The binder covered a surface of the DUF3145 domain-containing protein where a helical stretch rich in acidic residues lies beside several strands and their adjoining loops. All structures and binding effects described here were predicted by computation, and none was measured.

Target sequence: MPTRGVVYVHSSPPAVCPHVEWAIARVLGTPVRLEWTQQPADPTTVRAECSWSGRAGTGSELAAALRQWAMLRFEVTEEPSPGVDGERIMYAPGRGIFRASVSANGDIVVPEDRLRSLLATAAGPEALAHGLERLLGASWDTELEPYRHAGDGAPVTWLTQVG

The binder was a 125-residue nanobody, with this starting sequence: EVQLLESGGGEVQPGGSLRLSCAASGFKDNNAGSGWYRQAPGKQREWVSTILSLGKTNYAESVKGRFTISRDNAKNTLYLQMSSLRAEDTAVYYCAKRRPSKNIEPAFSNSPSYWGQGTLVTVKP

Structure prediction before any mutation:
């Protein structure tokens, strides 16, 4: 089933950029040239983004391919498709991968088993709160937020369809 | 209709303080990510600060330690407390909110979808 999503490379060393493009191209089966711009949050790095279309599961494949470079900061999204949940994937150095299914509205979905496990193992209210934050990806959001606003003095509104 | 209205701008001396407010209306989910941006004359709009849906705050390096973002969910109001103001802080300040995840294509947007009209802050000698 076809689906679509976005790859956000929030930070990459310039020397790694050709490898990132090659990795994305390998997953998508087509040549990739990204438009790299300086990342204001870390001026030694550059950023880029691209929209993609492909079969369900391509988002996970893209994230796995990019994960090979531990110094990257990236996000990958995949829209839901018939019979397949969407996915939101975030990566930051030293923190690793956050991965969650998303509803048709884009809300993160937490599996029942993860909630039950947290309730069974959390030692007190603070541990419970931290566990919930981890399940929701809060630490990744906090770290990536400065990188999401890079290089643009005006807001960019992402409207993919009119009409 | 979704609306954001800033207030609290004005003239201030270097080292002074101002508190900006942003009244929000028409939003059903008041915990959506919210932030402040500014645009100085002749420059591109730049990010200043964000408060995320779970309350974590982030700041641009240029304002860290001097500005504090906060919100009052009961009043649907976002605040920016600015202190130790400098000439380079002179700008029109905008509040902005990310679209709730609903009806977005692609499903996630990292850029704000809703913007206020702006309030001018002038830091003068």
């Amino acid at each position: 089933m076809p689906t679509r999503g976005v790859v956000y490379v929030h930070s990459s060393p310039p020397a790694v950029c050709p490898h990132v493009e090659w990795a994305i191209a390998r997953v998508l089966g087509t040549p990739v040239r990204l438009e790299w711009t300086q990342q204001p949050a870390d001026p030694t790095t550059v950023r880029a983004e691209c929209s993609w279309s492909g079969r369900a599961g391509t988002g996970s494949e893209l994230a796995a391919a990019l994960r090979q470079w531990a110094m990257l900061r990236f996000e990958v999204t995949e829209e839901p498709s018939p019979g397949v949940d969407g996915e939101r994937i975030m990566y930051a150095p030293g923190r690793g991968i956050f991965r969650a299914s998303v509803s048709a509205n884009g809300d993160i979905v937490v599996p029942e088993d993860r909630l039950r496990s947290l309730l069974a193992t959390a030692a007190g209210p603070e541990a419970l709160a931290h566990g919930l934050e981890r399940l929701l990806g809060a630490s990744w959001d906090t770290e990536l937020e400065p990188y999401r606003h890079a290089g643009d003095g005006a807001p960019v509104t992402w409207l993919t369809q009119v009409g | 209709e979704v609306q954001l209205l800033e207030s609290g701008g004005g003239e201030v001396q270097p080292g002074g303080s101002l508190r900006l407010s942003c009244a929000a209306s028409g939003f059903k989910d008041n915990n959506a990510g919210s932030g402040w941006y500014r645009q100085a004359p002749g420059k591109q709009r730049e990010w200043v600060s964000t408060i995320l849906s779970l309350g974590k705050t982030n700041y641009a390096e240029s304002v860290k330690g001097r500005f504090t973002i906060s919100r009052d969910n009961a009043k649907n109001t976002l605040y920016l407390q600015m202190s130790s103001l400098r000439a380079e802080d002179t700008a029109v300040y905008y509040c902005a909110k990310r679209r709730p995840s609903k009806n977005i294509e692609p499903a996630f947007s990292n850029s704000p979808s809703y913007w206020g009209q702006g309030t001018l802050v002038t830091v003068k000698p």

Residues are numbered sequentially along each chain, not by an antibody scheme. At the start, the binder's framework residues Tyr37 and Trp47 and its CDR2 lay against the target's helical stretch from Asp141 to His149, while CDR3 reached both that stretch and the strands. This design served as the first lead.

Arg98Tyr/Asn110Gly sent predicted binding sharply down. In the lead's CDR3, Arg98 formed a salt bridge with target Glu145 and a hydrogen bond to target His149, while Asn110 hydrogen-bonded to target Glu75 and rested against target Arg148. The variant could not be placed on the target with confidence. Tyrosine lacks the positive charge and glycine has no side chain, so either change could have done the harm.

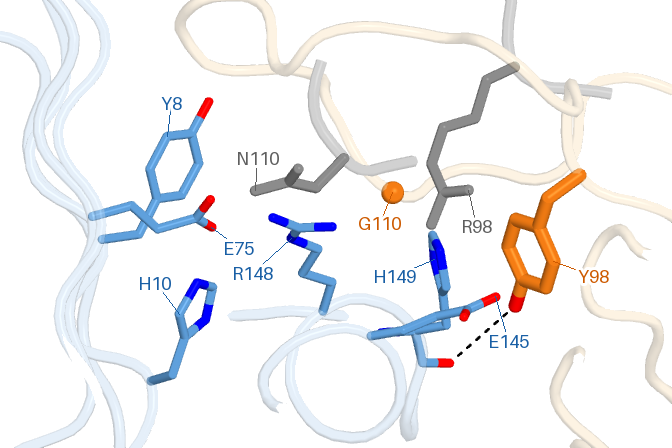
Arg98Tyr/Asn110Gly is shown with old side chains in gray, new ones in orange, and target residues including Glu75, Glu145, Arg148 and His149 in blue. In every panel, a dashed line is a polar contact in that particular model; the text counts only contacts that most of the models share.

Under Arg98Trp, the modelled affinity moved far downward. No reliable pose emerged, and here the loss belonged to a single change. Tryptophan removed a possible repulsion from nearby target Arg148, but also the charge that paired with target Glu145. The salt bridge probably mattered more, although the bulk of the rigid ring may have contributed.

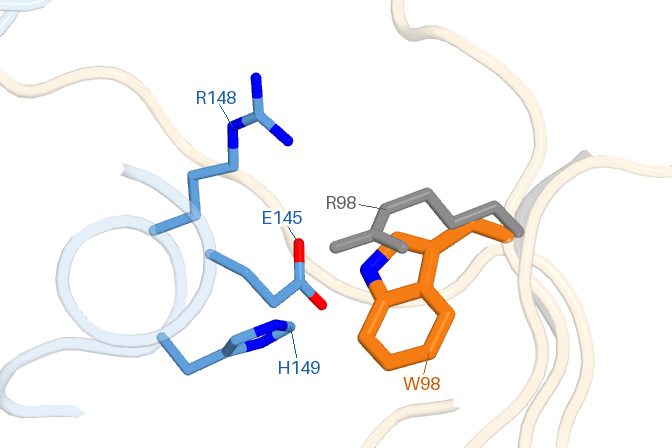
Arg98Trp is laid onto the lead's pose beside target Glu145, Arg148 and His149.

When Glu105Tyr/Asn110Asp was applied, binding was predicted to weaken. Binder Glu105, in CDR3, had made no lasting contact, and the variant's placement was uncertain. Aspartate at binder position 110 keeps the shape of asparagine but trades its hydrogen-bond donor for a negative charge, plausibly a poor match for target Glu75. That change was not tested alone.

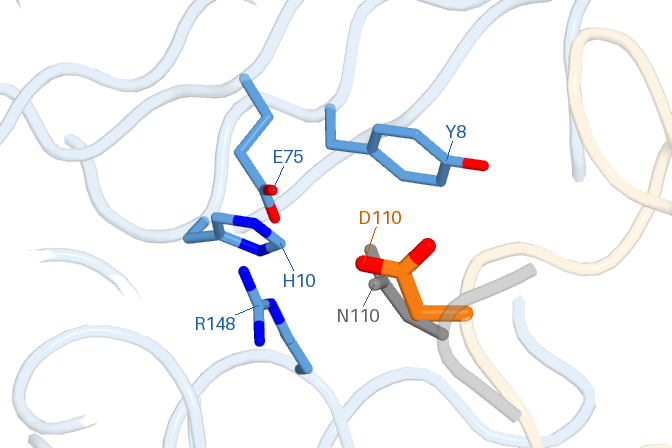
Asn110Asp is shown with target Tyr8, His10, Glu75 and Arg148.

Were Lys102His adopted, the target would be expected to be held about equally tightly. This CDR3 lysine only grazed target Asn105, whereas the histidine formed a backbone-to-backbone hydrogen bond with it. Such a bond needs no particular side chain, and it brought no evident advantage, so the current lead kept lysine.

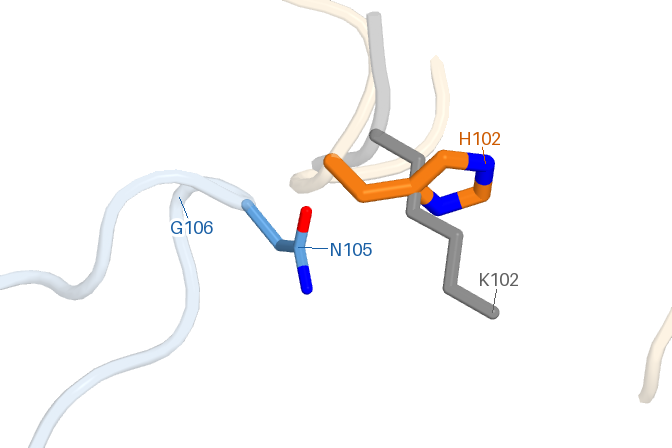
Lys102His is shown beside target Asn105 and Gly106.

The Arg98Tyr/Glu105Arg variant was computed to bind far less strongly than the current lead. It had no dependable pose, and it again lacked the arginine that paired with target Glu145. A new arginine farther along CDR3 did not make up for that, which suggested that the location of the positive charge mattered.

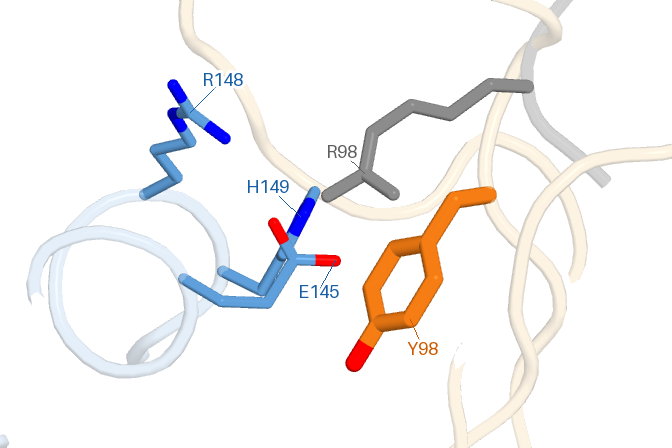
Arg98Tyr is shown with target Glu145, Arg148 and His149.

With Glu105Arg/Ser111Gly, the predicted affinity fell. Neither CDR3 residue had touched the target consistently, and the variant gave no trustworthy pose, so the contacts did not explain the result. A reversed charge or a more flexible backbone might have altered the shape of the loop.

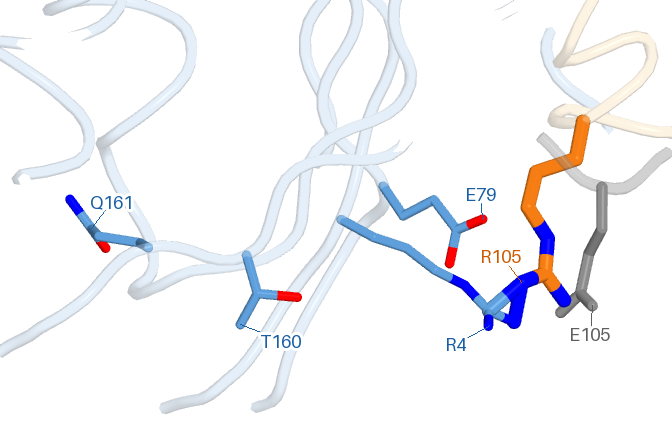
Glu105Arg is shown with target Arg4, Glu79, Thr160 and Gln161.

For Asn58Asp/Lys102His, computed binding went down steeply. Binder Asn58, in CDR2, had hydrogen-bonded to the backbone of target Thr142 and lain against target Glu145; the variant's contacts could not be established. Since Lys102His alone had been about neutral, suspicion fell on the aspartate, which would bring a negative charge up to an already acidic helix.

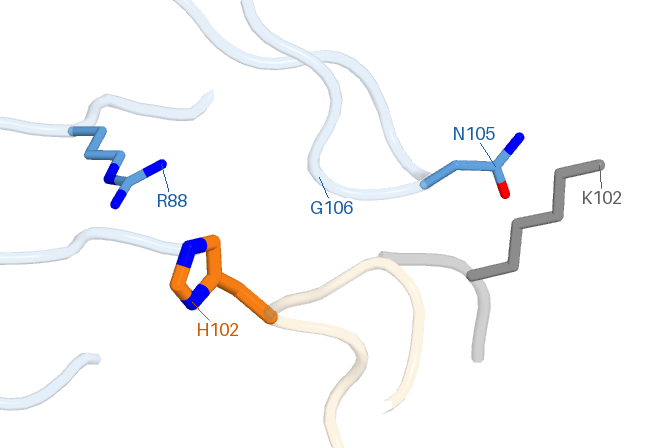
Lys102His is shown with the variant laid onto the lead's pose, near target Arg88, Asn105 and Gly106.

Under Arg98Ser/Ser111Ala, the expected affinity dropped a long way. No convincing complex was obtained. Binder Ser111 had no regular partner, whereas a serine at position 98 would be too short, and without the charge, to replace the salt bridge to target Glu145. Variants with small and large replacements for Arg98 had now fared alike, pointing to loss of the arginine more than to crowding.

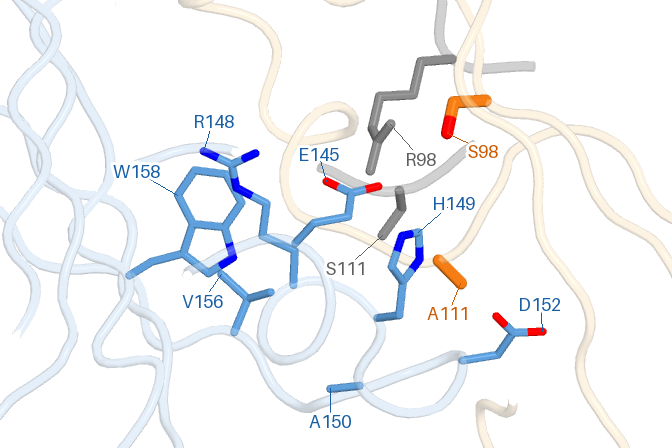
Arg98Ser/Ser111Ala is shown with target residues including Glu145, Arg148, His149 and Asp152.

When Ala107Thr/Asn110Arg was introduced, the modelled hold on the target weakened. Binder Ala107, in CDR3, had made no stable contact, and the variant's pose was unresolved. An arginine at binder position 110 could in principle pair with target Glu75, but it would also approach target Arg148. Repulsion there was one possible cause, which could not be separated from the effect of the threonine.

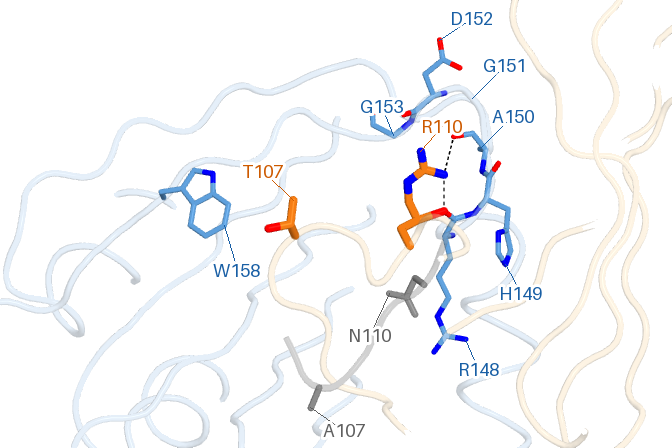
Ala107Thr/Asn110Arg is shown with target Arg148 through Gly153 and Trp158.

Had Leu52Ser/Asn110Tyr been adopted, the target would have been held more weakly, according to the prediction. Binder Leu52, in CDR2, had nestled against target Asp141, Thr142 and Glu145, and serine would cover much less of that helix. Tyrosine meanwhile replaced the binder asparagine that bonded to target Glu75. With no firm pose and both changes made together, the result did not show whether a ring suited position 110.

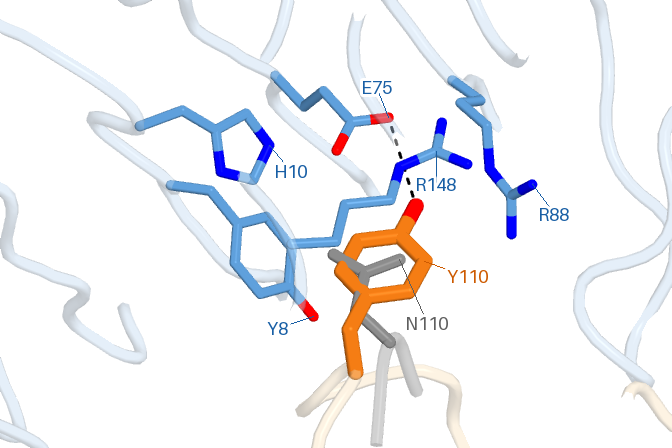
Asn110Tyr is shown with target Tyr8, His10, Glu75, Arg88 and Arg148.

The Thr50Tyr variant was predicted to bind much less strongly than the current lead. Binder Thr50, in CDR2, both touched target Glu145 and hydrogen-bonded to it, while the variant found no well-defined position. Tyrosine also has a hydroxyl, but carries it at the end of a large ring, probably too far out to keep the bond and too bulky for the space.

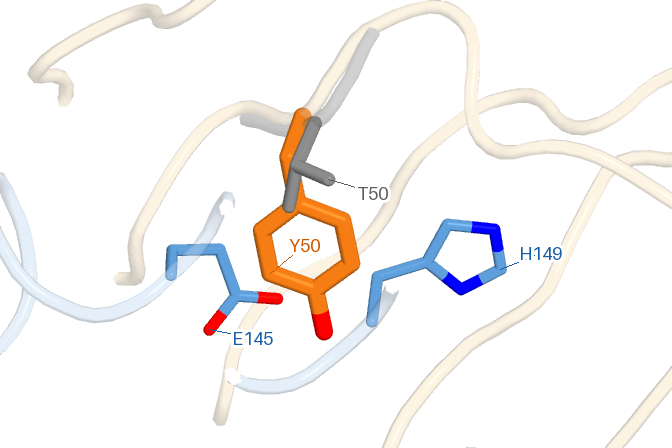
Thr50Tyr is shown beside target Glu145 and His149.

With Asn58Tyr/Phe108Thr, the computed affinity declined. Binder Phe108, in CDR3, had leaned on Thr77 and Arg88 in the target's strands, and binder Asn58 had met the helix. The new contacts were uncertain. Threonine offers much less packing surface than phenylalanine, and tyrosine may have crowded the helix, so either change could have been responsible.

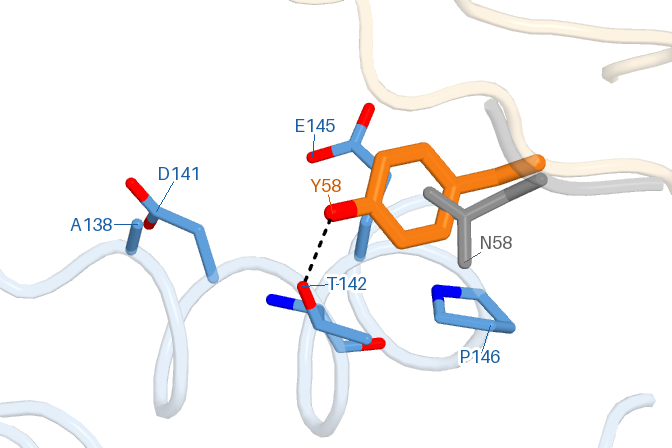
Asn58Tyr is shown with target Ala138, Asp141, Thr142, Glu145 and Pro146.

Asn58Ser sent predicted binding up. The serine stayed against target Glu145 but gave up the hydrogen bond to the backbone of target Thr142, and the binder shifted on the target. A small, neutral side chain may have allowed a better seating that outweighed the lost bond, which would also fit the poorer showing of the variants carrying aspartate or tyrosine here. This variant became the current lead.

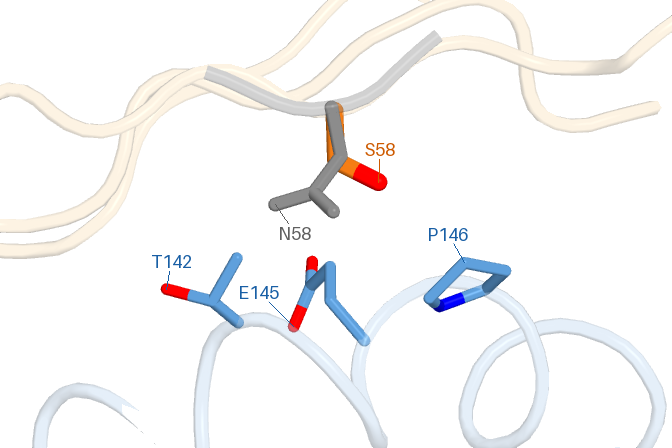
Asn58Ser is shown beside target Thr142, Glu145 and Pro146.

Under Ser53Asn/Asn110Phe, the modelled affinity moved upward. In the current lead, binder Asn110 lay against target Tyr8 and Arg148 and no longer bonded to target Glu75. Phenylalanine kept those neighbours and also reached target His10 and Glu75, while binder position 53, in CDR2, had no persistent contact before or after. The pose moved again, bringing binder Trp47 against target Glu145 and binder Lys56 into a salt bridge with target Glu133.

The ring plausibly filled this partly aromatic patch better than asparagine, though neither change was isolated. If so, the earlier tyrosine variant may have suffered from its hydroxyl or from the accompanying Leu52Ser. Both Ser53Asn and Asn110Phe were carried forward.

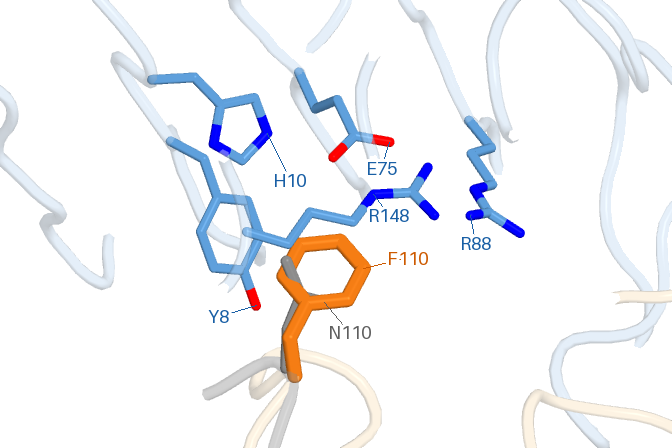
Asn110Phe is shown with target Tyr8, His10, Glu75, Arg88 and Arg148.

When Leu52Asn/Phe108Pro was applied, binding was expected to weaken greatly. In the current lead, Leu52 rested on target Asp141 and Glu145, while Phe108 lay against target Thr77 and made a backbone hydrogen bond with target Tyr8. The variant could not be positioned reliably. It gave up large nonpolar side chains at both the helix and the strands, and proline may also have distorted CDR3.

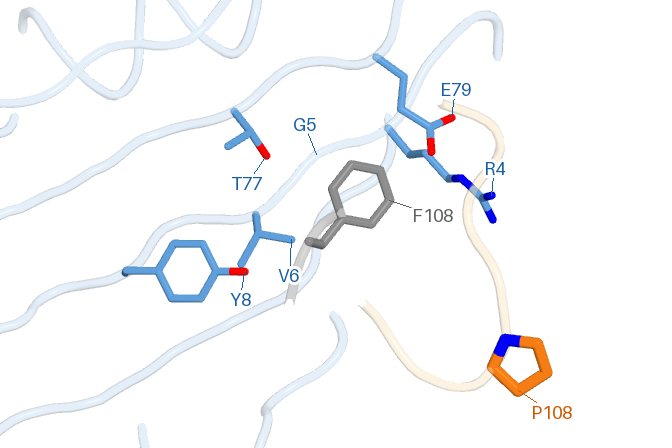
Phe108Pro is shown with the variant laid onto the lead's pose, near target residues including Tyr8, Thr77 and Glu79.

With Pro106Glu/Ser109Gly in place, the target was predicted to be held more tightly. The changed CDR3 residues did little directly: position 106 still had no steady partner, and Gly109 only brushed target Tyr8 and Arg88, where serine had brushed Tyr8. Nearby, however, binder Ser101 gained a hydrogen bond to the backbone of target Asn105, binder Ile104 met target Glu79, and binder Phe108 reached target Pro80. Binder Tyr37 lost its hydrogen bond to target His149. Removing a proline and adding a glycine both free the backbone, which may have let the loop settle closer. The pair joined the current lead.

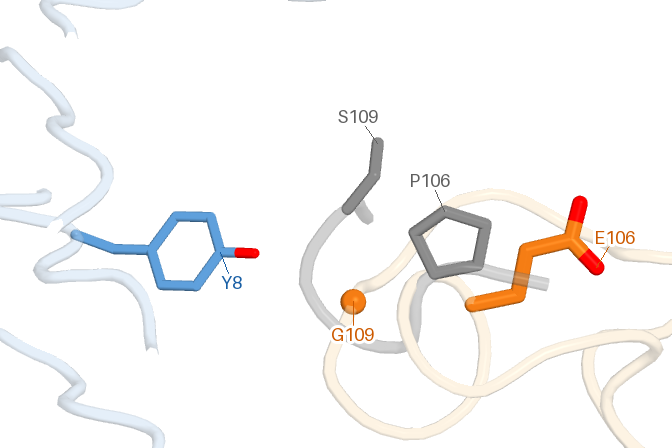
Pro106Glu/Ser109Gly is shown with target Tyr8.

The Phe108Tyr/Phe110Pro variant was computed to bind far less strongly than the current lead. Binder Phe108 had been seated among target Thr77, Glu79, Pro80, Gly86, Glu87 and Val102, but in the altered pose tyrosine lay against target Arg88 and Arg148 instead. Proline lost the packing of Phe110 and merely skimmed target Arg148 and His149. Binder Arg99 and Ser101 also lost their hydrogen bonds to the target's backbone at Gly106 and Asn105. Both aromatic sites were disturbed, and the blame could not be divided.

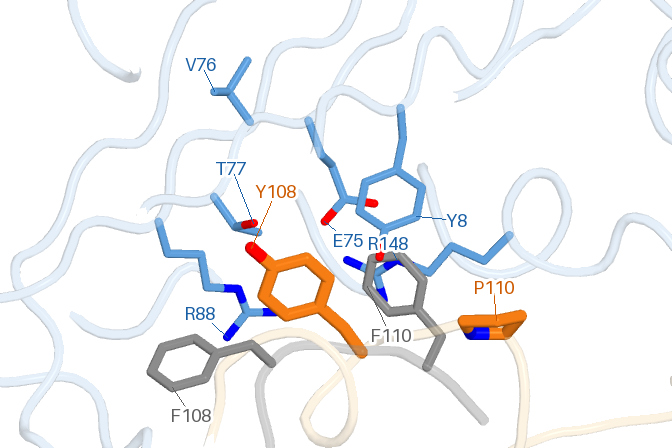
Phe108Tyr/Phe110Pro is shown with the old binder laid onto the new pose, near target residues including Tyr8, Glu75, Thr77, Arg88 and Arg148.

The best design overall carried Ser53Asn/Asn58Ser/Pro106Glu/Ser109Gly/Asn110Phe. It was predicted to bind far better than the start, and its interface was modelled with confidence.

Final sequence: EVQLLESGGGEVQPGGSLRLSCAASGFKDNNAGSGWYRQAPGKQREWVSTILNLGKTSYAESVKGRFTISRDNAKNTLYLQMSSLRAEDTAVYYCAKRRPSKNIEEAFGFSPSYWGQGTLVTVKP

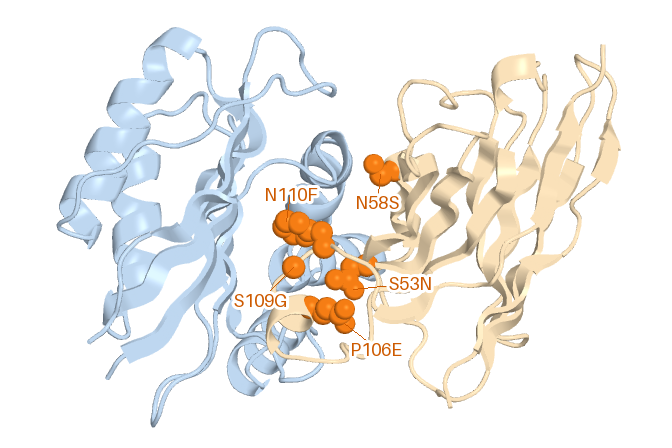
The whole final complex is shown with the target in pale blue, the binder in pale orange, and side chains that differ from the start as orange spheres.

At the target's helix, the predictions favored a binder that surrounded Glu145: arginine at binder position 98 for the salt bridge, a compact hydrogen-bonding threonine at 50, leucine at 52 and a small, neutral serine at 58. The binder's Tyr37 and Trp47 covered target His149, and its Leu54 and Lys56 extended the interface around target Glu133. Across the strands and loops, the favored design had phenylalanines at 108 and 110, supported by Ile104, by hydrogen bonds from Arg99 and Ser101 to the target's backbone, and perhaps by greater freedom at 106 and 109.

The predictions argued most clearly against replacing binder Arg98 or putting a bulky ring at 50. On the weaker evidence of paired changes, they also disfavored negative charge at binder positions 58 and 110, polar replacements for Leu52, and proline in place of either CDR3 phenylalanine.